Engineer: How does a binder grip a site lined with glycine-rich loops, where backbone offers much of the hydrogen bonding and hydrophobic patches lie beside charged side chains? The target is a bacterial cytokinin riboside 5'-monophosphate phosphoribohydrolase.

Target sequence: MISAVTVFCGSSDAVDAKYFAAARELGEKLAKRGWRLIYGGGGVGLMGVLAQAVLAAGGHVTGVIPRALLELGVGDATVSEVVVTDGLRDRKAIMDQRGDAFVGLPGGLGTLEEILEVMTLKQLAYHRKPIAVLDLDGFYEPLWAQIQRGIDLGFIKPEFLDLWYPAPDVDALLRYLESYKPHGYGLKW

Starting minibinder: QRRRYDMGLTEADLQDEDFQSLLREAFKKLEGMTYDEAYEKLLNAGFSEEEAELILEYYAEYKQ

This is the structural model for those sequences.
Amino acid sequence: MISAVTVFCGSSDAVDAKYFAAARELGEKLAKRGWRLIYGGGGVGLMGVLAQAVLAAGGHVTGVIPRALLELGVGDATVSEVVVTDGLRDRKAIMDQRGDAFVGLPGGLGTLEEILEVMTLKQLAYHRKPIAVLDLDGFYEPLWAQIQRGIDLGFIKPEFLDLWYPAPDVDALLRYLESYKPHGYGLKW
Amino acid sequence: QRRRYDMGLTEADLQDEDFQSLLREAFKKLEGMTYDEAYEKLLNAGFSEEEAELILEYYAEYKQ
């Protein structure tokens, strides 16, 4: 049963409006389902639009922010909950632990790193949570092509593709999360 | 008297988009300040000396 979703996404304001529209749509639909948003607390780029869309639709937002930045006056104090952390490592751990699902919107290298990390943790059985990315207009196609090449050449185990879902749109992404049944993974060697 | 927290900030963290989003907001709080003023503001917020120096190096590049 999903009640909270951790979302990773880009911070750039320079991207096409369609990415902002998708972030807004996701936020609205998370709120309609009563699913809490877990995010990094920032107000710039897709993550800011996402958080505001959840709040505007009457939903719940949890921002996870380091103390020093909060003391500097950074972060959106109007979100539903602020989790204050001592540093960047416990912030990352809390974001990973608080969500019942992981969602990636389009983003840069930091977003890709977060997605790959939660996929690796799932492969190692540290969690059984669904992982979905919004593959808007094929945004994530090059990533899964690289993963497939790694599989074809023996660097990556084939079951790695079962760890995540590149959804073509927000509705497909949310249907995947709603219907997700934890898979048994293979024997750990 | 006061304990300061080291966030564990590294140069690699400057590539983290979640953190960059927070940093860009922080840069707005530093606008118009001299280096010394910004440095002291960061220390008062709880950044270590090393972290404040790293943030201000990135800020100088960001302003270009």

Analyst: Every structure and binding outcome discussed here is computed, not measured.

Engineer: What happens with binder substitutions D13T, E17K and L22N?

Analyst: The modelled interface deteriorates sharply, so the starting design stays. Originally, D13 forms a salt bridge with target R89, E17 hydrogen-bonds to target G108 and T111, and L22 lies against target L69 and V74. The variant has no reliable pose, so blame cannot be apportioned.

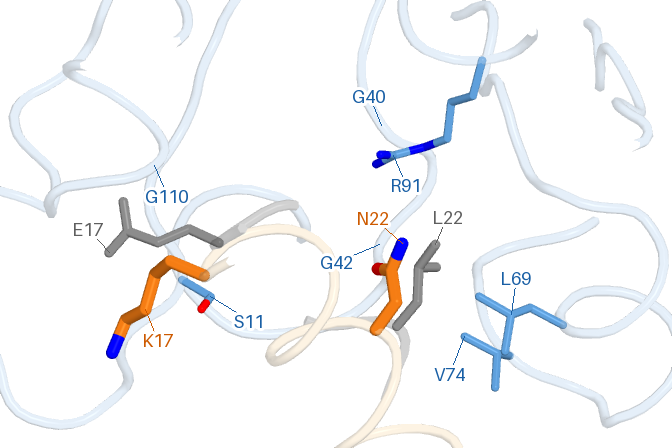
L22N and E17K near target S11, L69, V74 and G110, with old side chains gray, new ones orange and target residues blue. Dashes in these pictures mark polar contacts in a single prediction; some don't hold up in repeat predictions, and the text doesn't count them.

Engineer: And Y5F, A12K and R24Q?

Analyst: The modelled interface improves, making this the best design so far. K12, in helix 1, gains a salt bridge with target E113, while F5 gives up tyrosine's contact with target D86. Q24 preserves arginine's hydrogen bond to the backbone of target S11 and its packing on V44, so that contact apparently needs no charge.

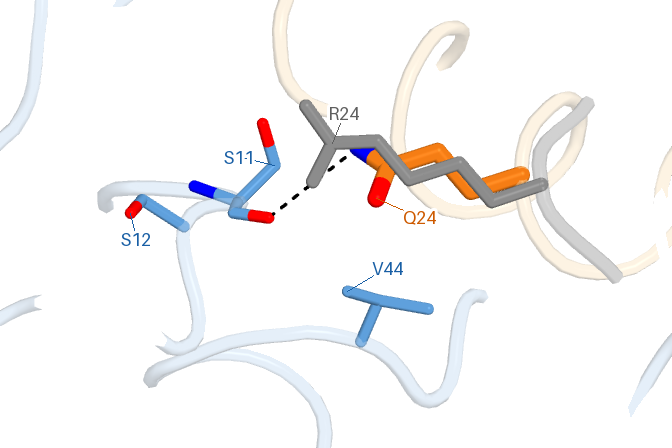
R24Q beside target S11, S12 and V44.

Engineer: What about D18S in helix 2, with A38S?

Analyst: Both carry forward, as the modelled interface improves. D18 sits close to the like charge of target E114, whereas S18 hydrogen-bonds to target R91 and touches M47. Relief of repulsion is plausible, though S38, which has no lasting target contact, changes too.

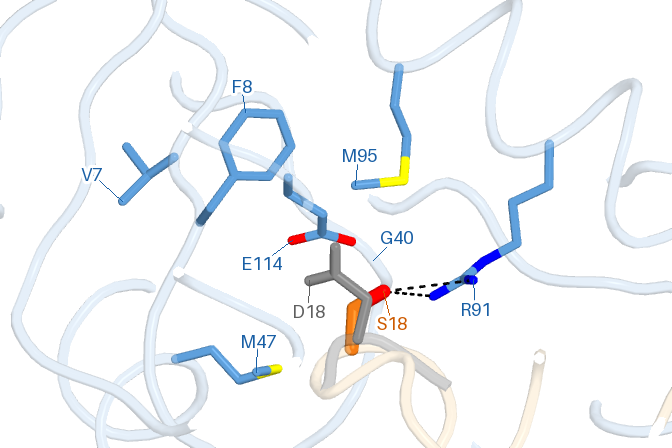
D18S among target M47, R91 and E114.

Engineer: Y39F and E53K, in helices 3 and 4?

Analyst: The modelled interface is essentially unchanged, and neither is kept. Neither position engages the target steadily, before or after.

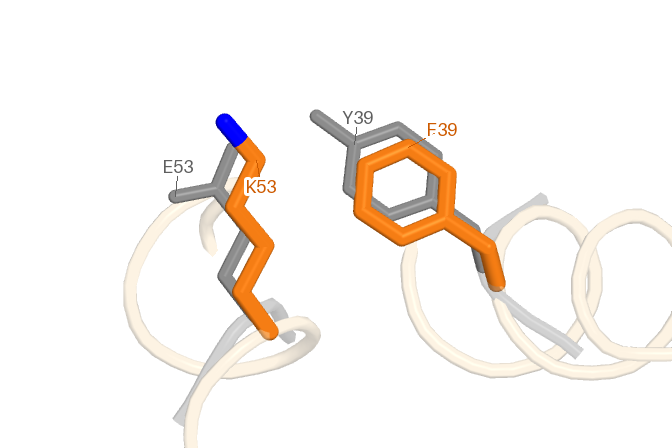
Y39F and E53K, with no target residue close enough to draw.

Engineer: How do E17P, A45Y and F47N fare?

Analyst: They are dropped, because the modelled interface deteriorates greatly. Proline cannot reproduce E17's hydrogen bonds to target S11, G108 and T111, and only grazes L109 and G110. Y45 loses target L72, and N47 loses target L69 and L72. The pose shifts, probably from losing polar and hydrophobic anchors together.

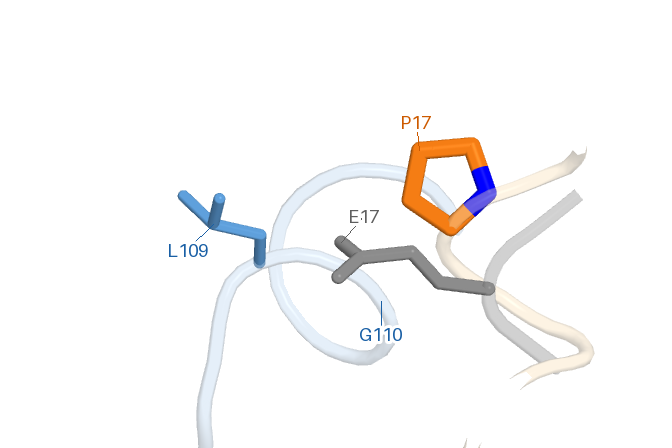
E17P near target L109 and G110, with the old binder laid onto the new pose.

Engineer: G8A and K29D?

Analyst: The modelled interface deteriorates, so both are discarded. G8's backbone hydrogen bond to target R89 disappears, as does neighbouring M7's to target L88, suggesting a disturbed binder loop. K29 brushes target L72, G73 and V74, while the shorter aspartate reaches only L72.

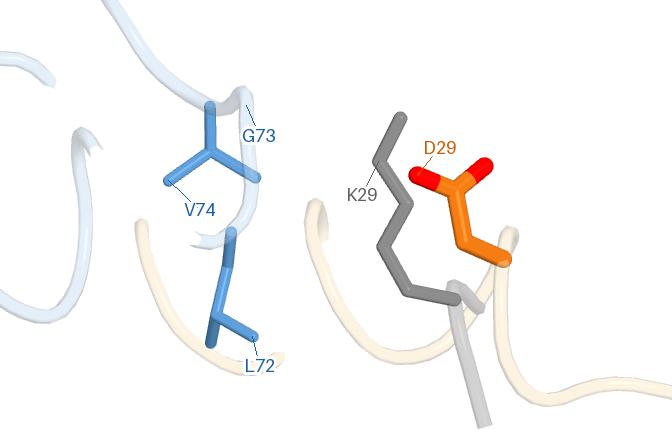
K29D near target L72, G73 and V74.

Engineer: What do S48T and E51D do?

Analyst: They give a new best design so far: the modelled interface improves. Neither holds a target contact. Elsewhere, binder F5 settles against target R67 and A68, while M7 loses target L69 and L9 loses target L88. The contacts leave the gain unexplained.

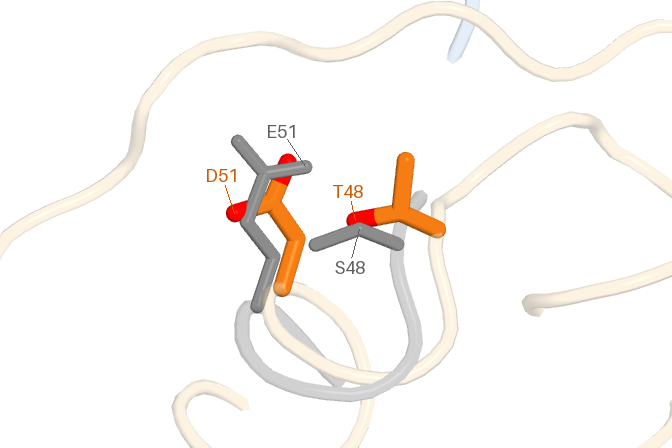
S48T and E51D, with no target residue within drawing range.

Engineer: Suppose two phenylalanines shrink, with F19V and F47L?

Analyst: The modelled interface holds about level, and the phenylalanines stay. V19 retains target L88 but loses L69, and L47 retains only target A68. Binder M7 picks up target A68 and L69, perhaps compensating.

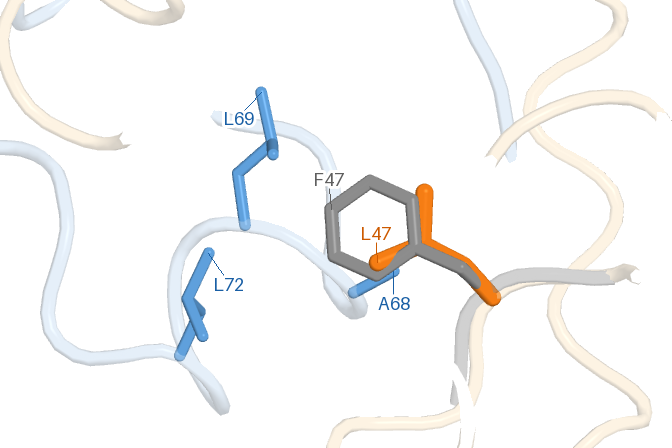
F47L beside target A68, L69 and L72.

Engineer: M7L, F19Y and E25K?

Analyst: A large deterioration of the modelled interface rules this variant out. L7 loses methionine's packing and backbone hydrogen bond with target L88, while Y19 keeps phenylalanine's partners. K25 trades glutamate's hydrogen bonds to the backbone of target G43 and G75 for one to V74. Lysine cannot accept bonds from backbone NH groups, which may contribute.

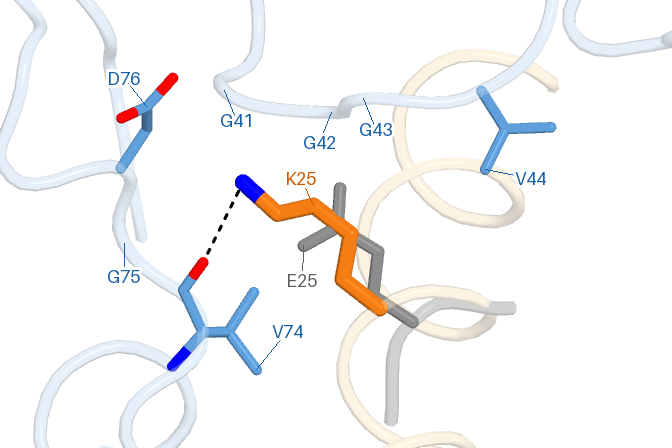
E25K among target G43, V74 and G75.

Engineer: And L9I with T10K, in the loop before helix 1?

Analyst: Here the modelled interface improves, and both join the best design so far. I9 skims target L88 and R89 just as leucine does, K10 newly brushes R89, and binder M7 gains target G87. Such light contacts offer no clear explanation.

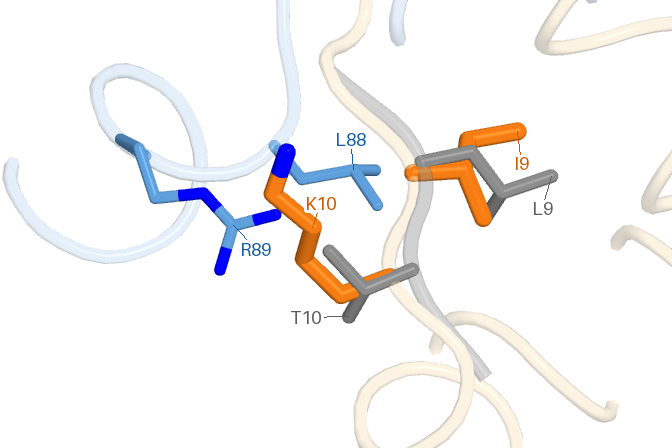
L9I and T10K near target L88 and R89.

Engineer: What comes of L14F and I55V?

Analyst: The modelled interface improves, so both are retained. Neither has a steady target contact, though binder M7 exchanges target G87 for L69. An effect through the binder's own packing is conceivable.

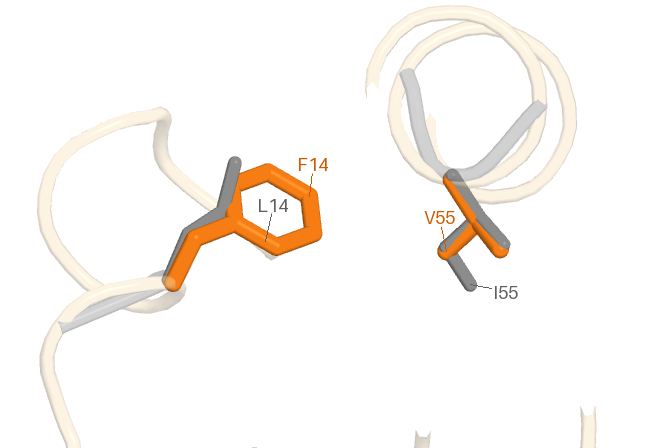
L14F and I55V, with no target residue near enough to show.

Engineer: How about M7L, G8Q and E25R?

Analyst: The modelled interface deteriorates severely, and none is adopted. Q8 keeps glycine's backbone bond to target R89, but L7 loses the one to target L88. R25 gains a salt bridge with target D76 and a bond to G41, yet gives up those to G43 and G75. Both positive replacements for E25 come with M7L, so their effects remain entangled.

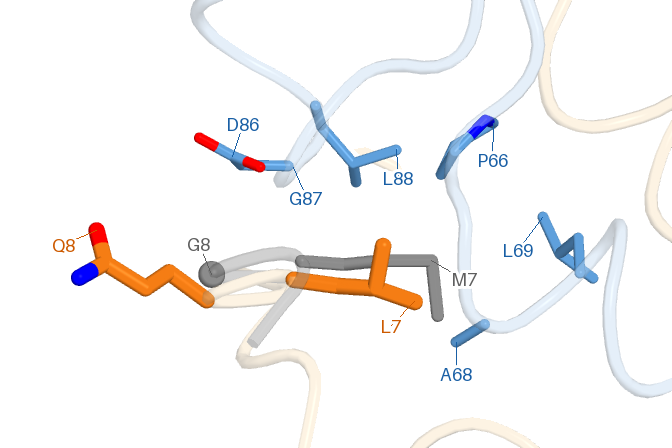
M7L and G8Q near target P66, L69, G87 and L88.

Engineer: M7Q with S18E?

Analyst: Again the modelled interface deteriorates greatly, leaving the best design so far in place. Polar Q7 loses methionine's hold on target P66, L69 and L88. E18 gains contacts with target G40, M47 and M95, but returns an acid to the neighbourhood of target E114. Either substitution could be costly.

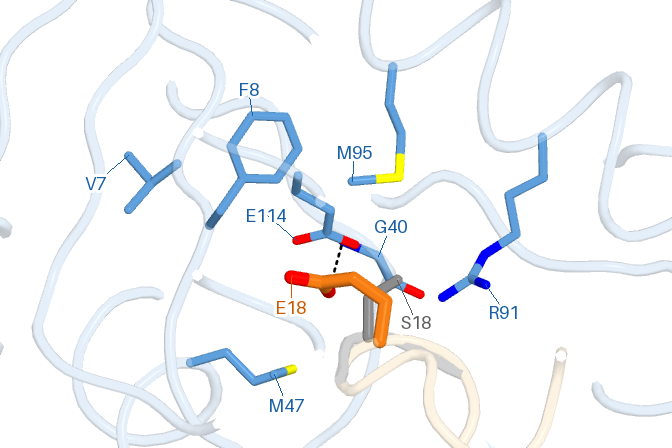
S18E among target G40, M47, R91, M95 and E114.

Engineer: What follows from K12N and E17K?

Analyst: The modelled interface deteriorates steeply, so neither stays. N12 loses what is by now a faint contact with target E113. K17 merely rests on target G110, without glutamate's hydrogen bonds to S11, G108 and T111. These loops resemble a phosphate-binding cradle, which would suit an anion and fit every E17 replacement tried.

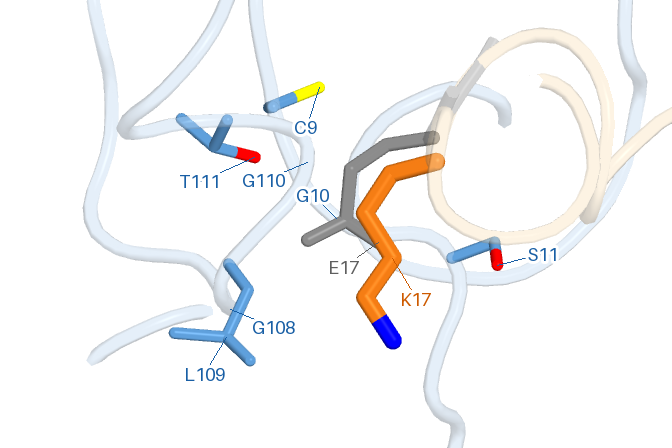
E17K beside target S11, G108, G110 and T111.

Engineer: L22I and Q24M, both in helix 2?

Analyst: The modelled interface deteriorates, and they are set aside. M24 still touches target V44, but lacks the amide for bonding to target S11. I22 keeps target L69 and V74 while swapping G42 for G41 and P66. Its branching may also disturb neighbours, since binder F19 loses target L69.

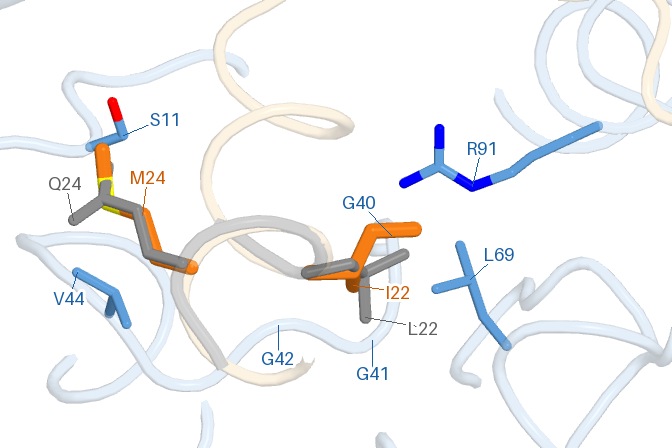
L22I and Q24M near target S11, G42, V44 and L69.

Engineer: And Q15R with F19W?

Analyst: This pair is not kept either, as the modelled interface deteriorates. Glutamine only grazes target L109 and G110, whereas R15 forms a salt bridge with target E113. W19 keeps target L69 and L88, but binder M7 loses L88 and F47 loses L69, suggesting that the larger ring crowds them.

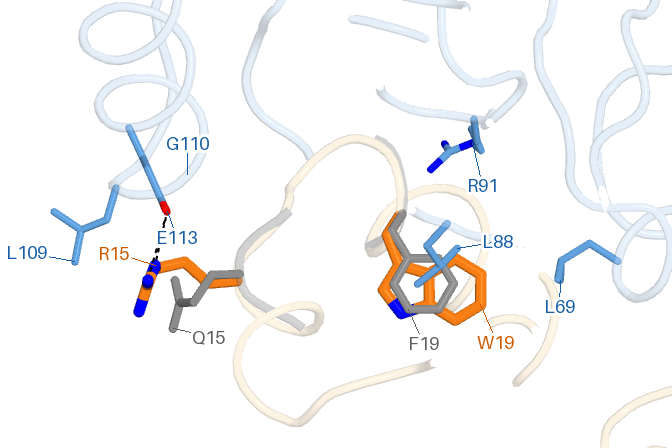
F19W and Q15R near target L69, L88 and E113.

Engineer: Which design is best overall?

Analyst: The one carrying Y5F, L9I, T10K, A12K, L14F, D18S, R24Q, A38S, S48T, E51D and I55V. Its modelled interface is confidently predicted and improves greatly on the start.

Final sequence: QRRRFDMGIKEKDFQDESFQSLLQEAFKKLEGMTYDESYEKLLNAGFTEEDAELVLEYYAEYKQ

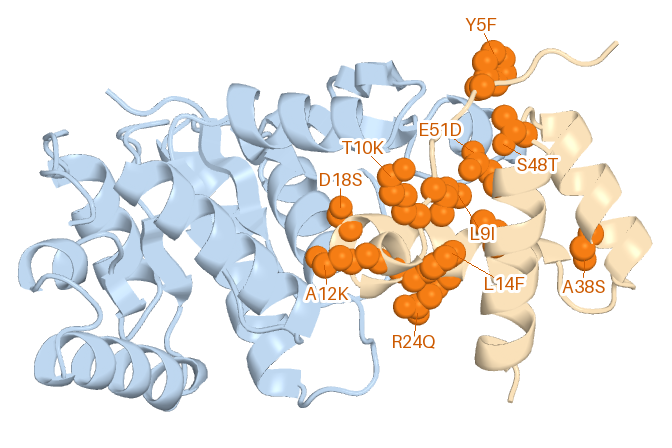
The final complex, with the target pale blue, the binder pale orange and side chains that differ from the start as orange spheres.

Engineer: So what does this target want from a binder?

Analyst: The predictions favor hydrogen bonds to its glycine-rich loops, supported by hydrophobic packing. On the binder, that means glutamates at 17 and 25, a small neutral polar residue at 18, S21 against target G43 and V44, and a hydrogen-bonding side chain at 24. M7, F19, L22 and F47 cover the patch around target L69, while D13 pairs with target R89 and the backbone of M7 and G8 bonds to target L88 and R89.

Since substitutions come in groups, individual preferences are inferences. The predictions lean against positive charge at 17 or 25, acids at 18, replacing M7, larger rings at 19, and trading backbone hydrogen bonds for a new salt bridge.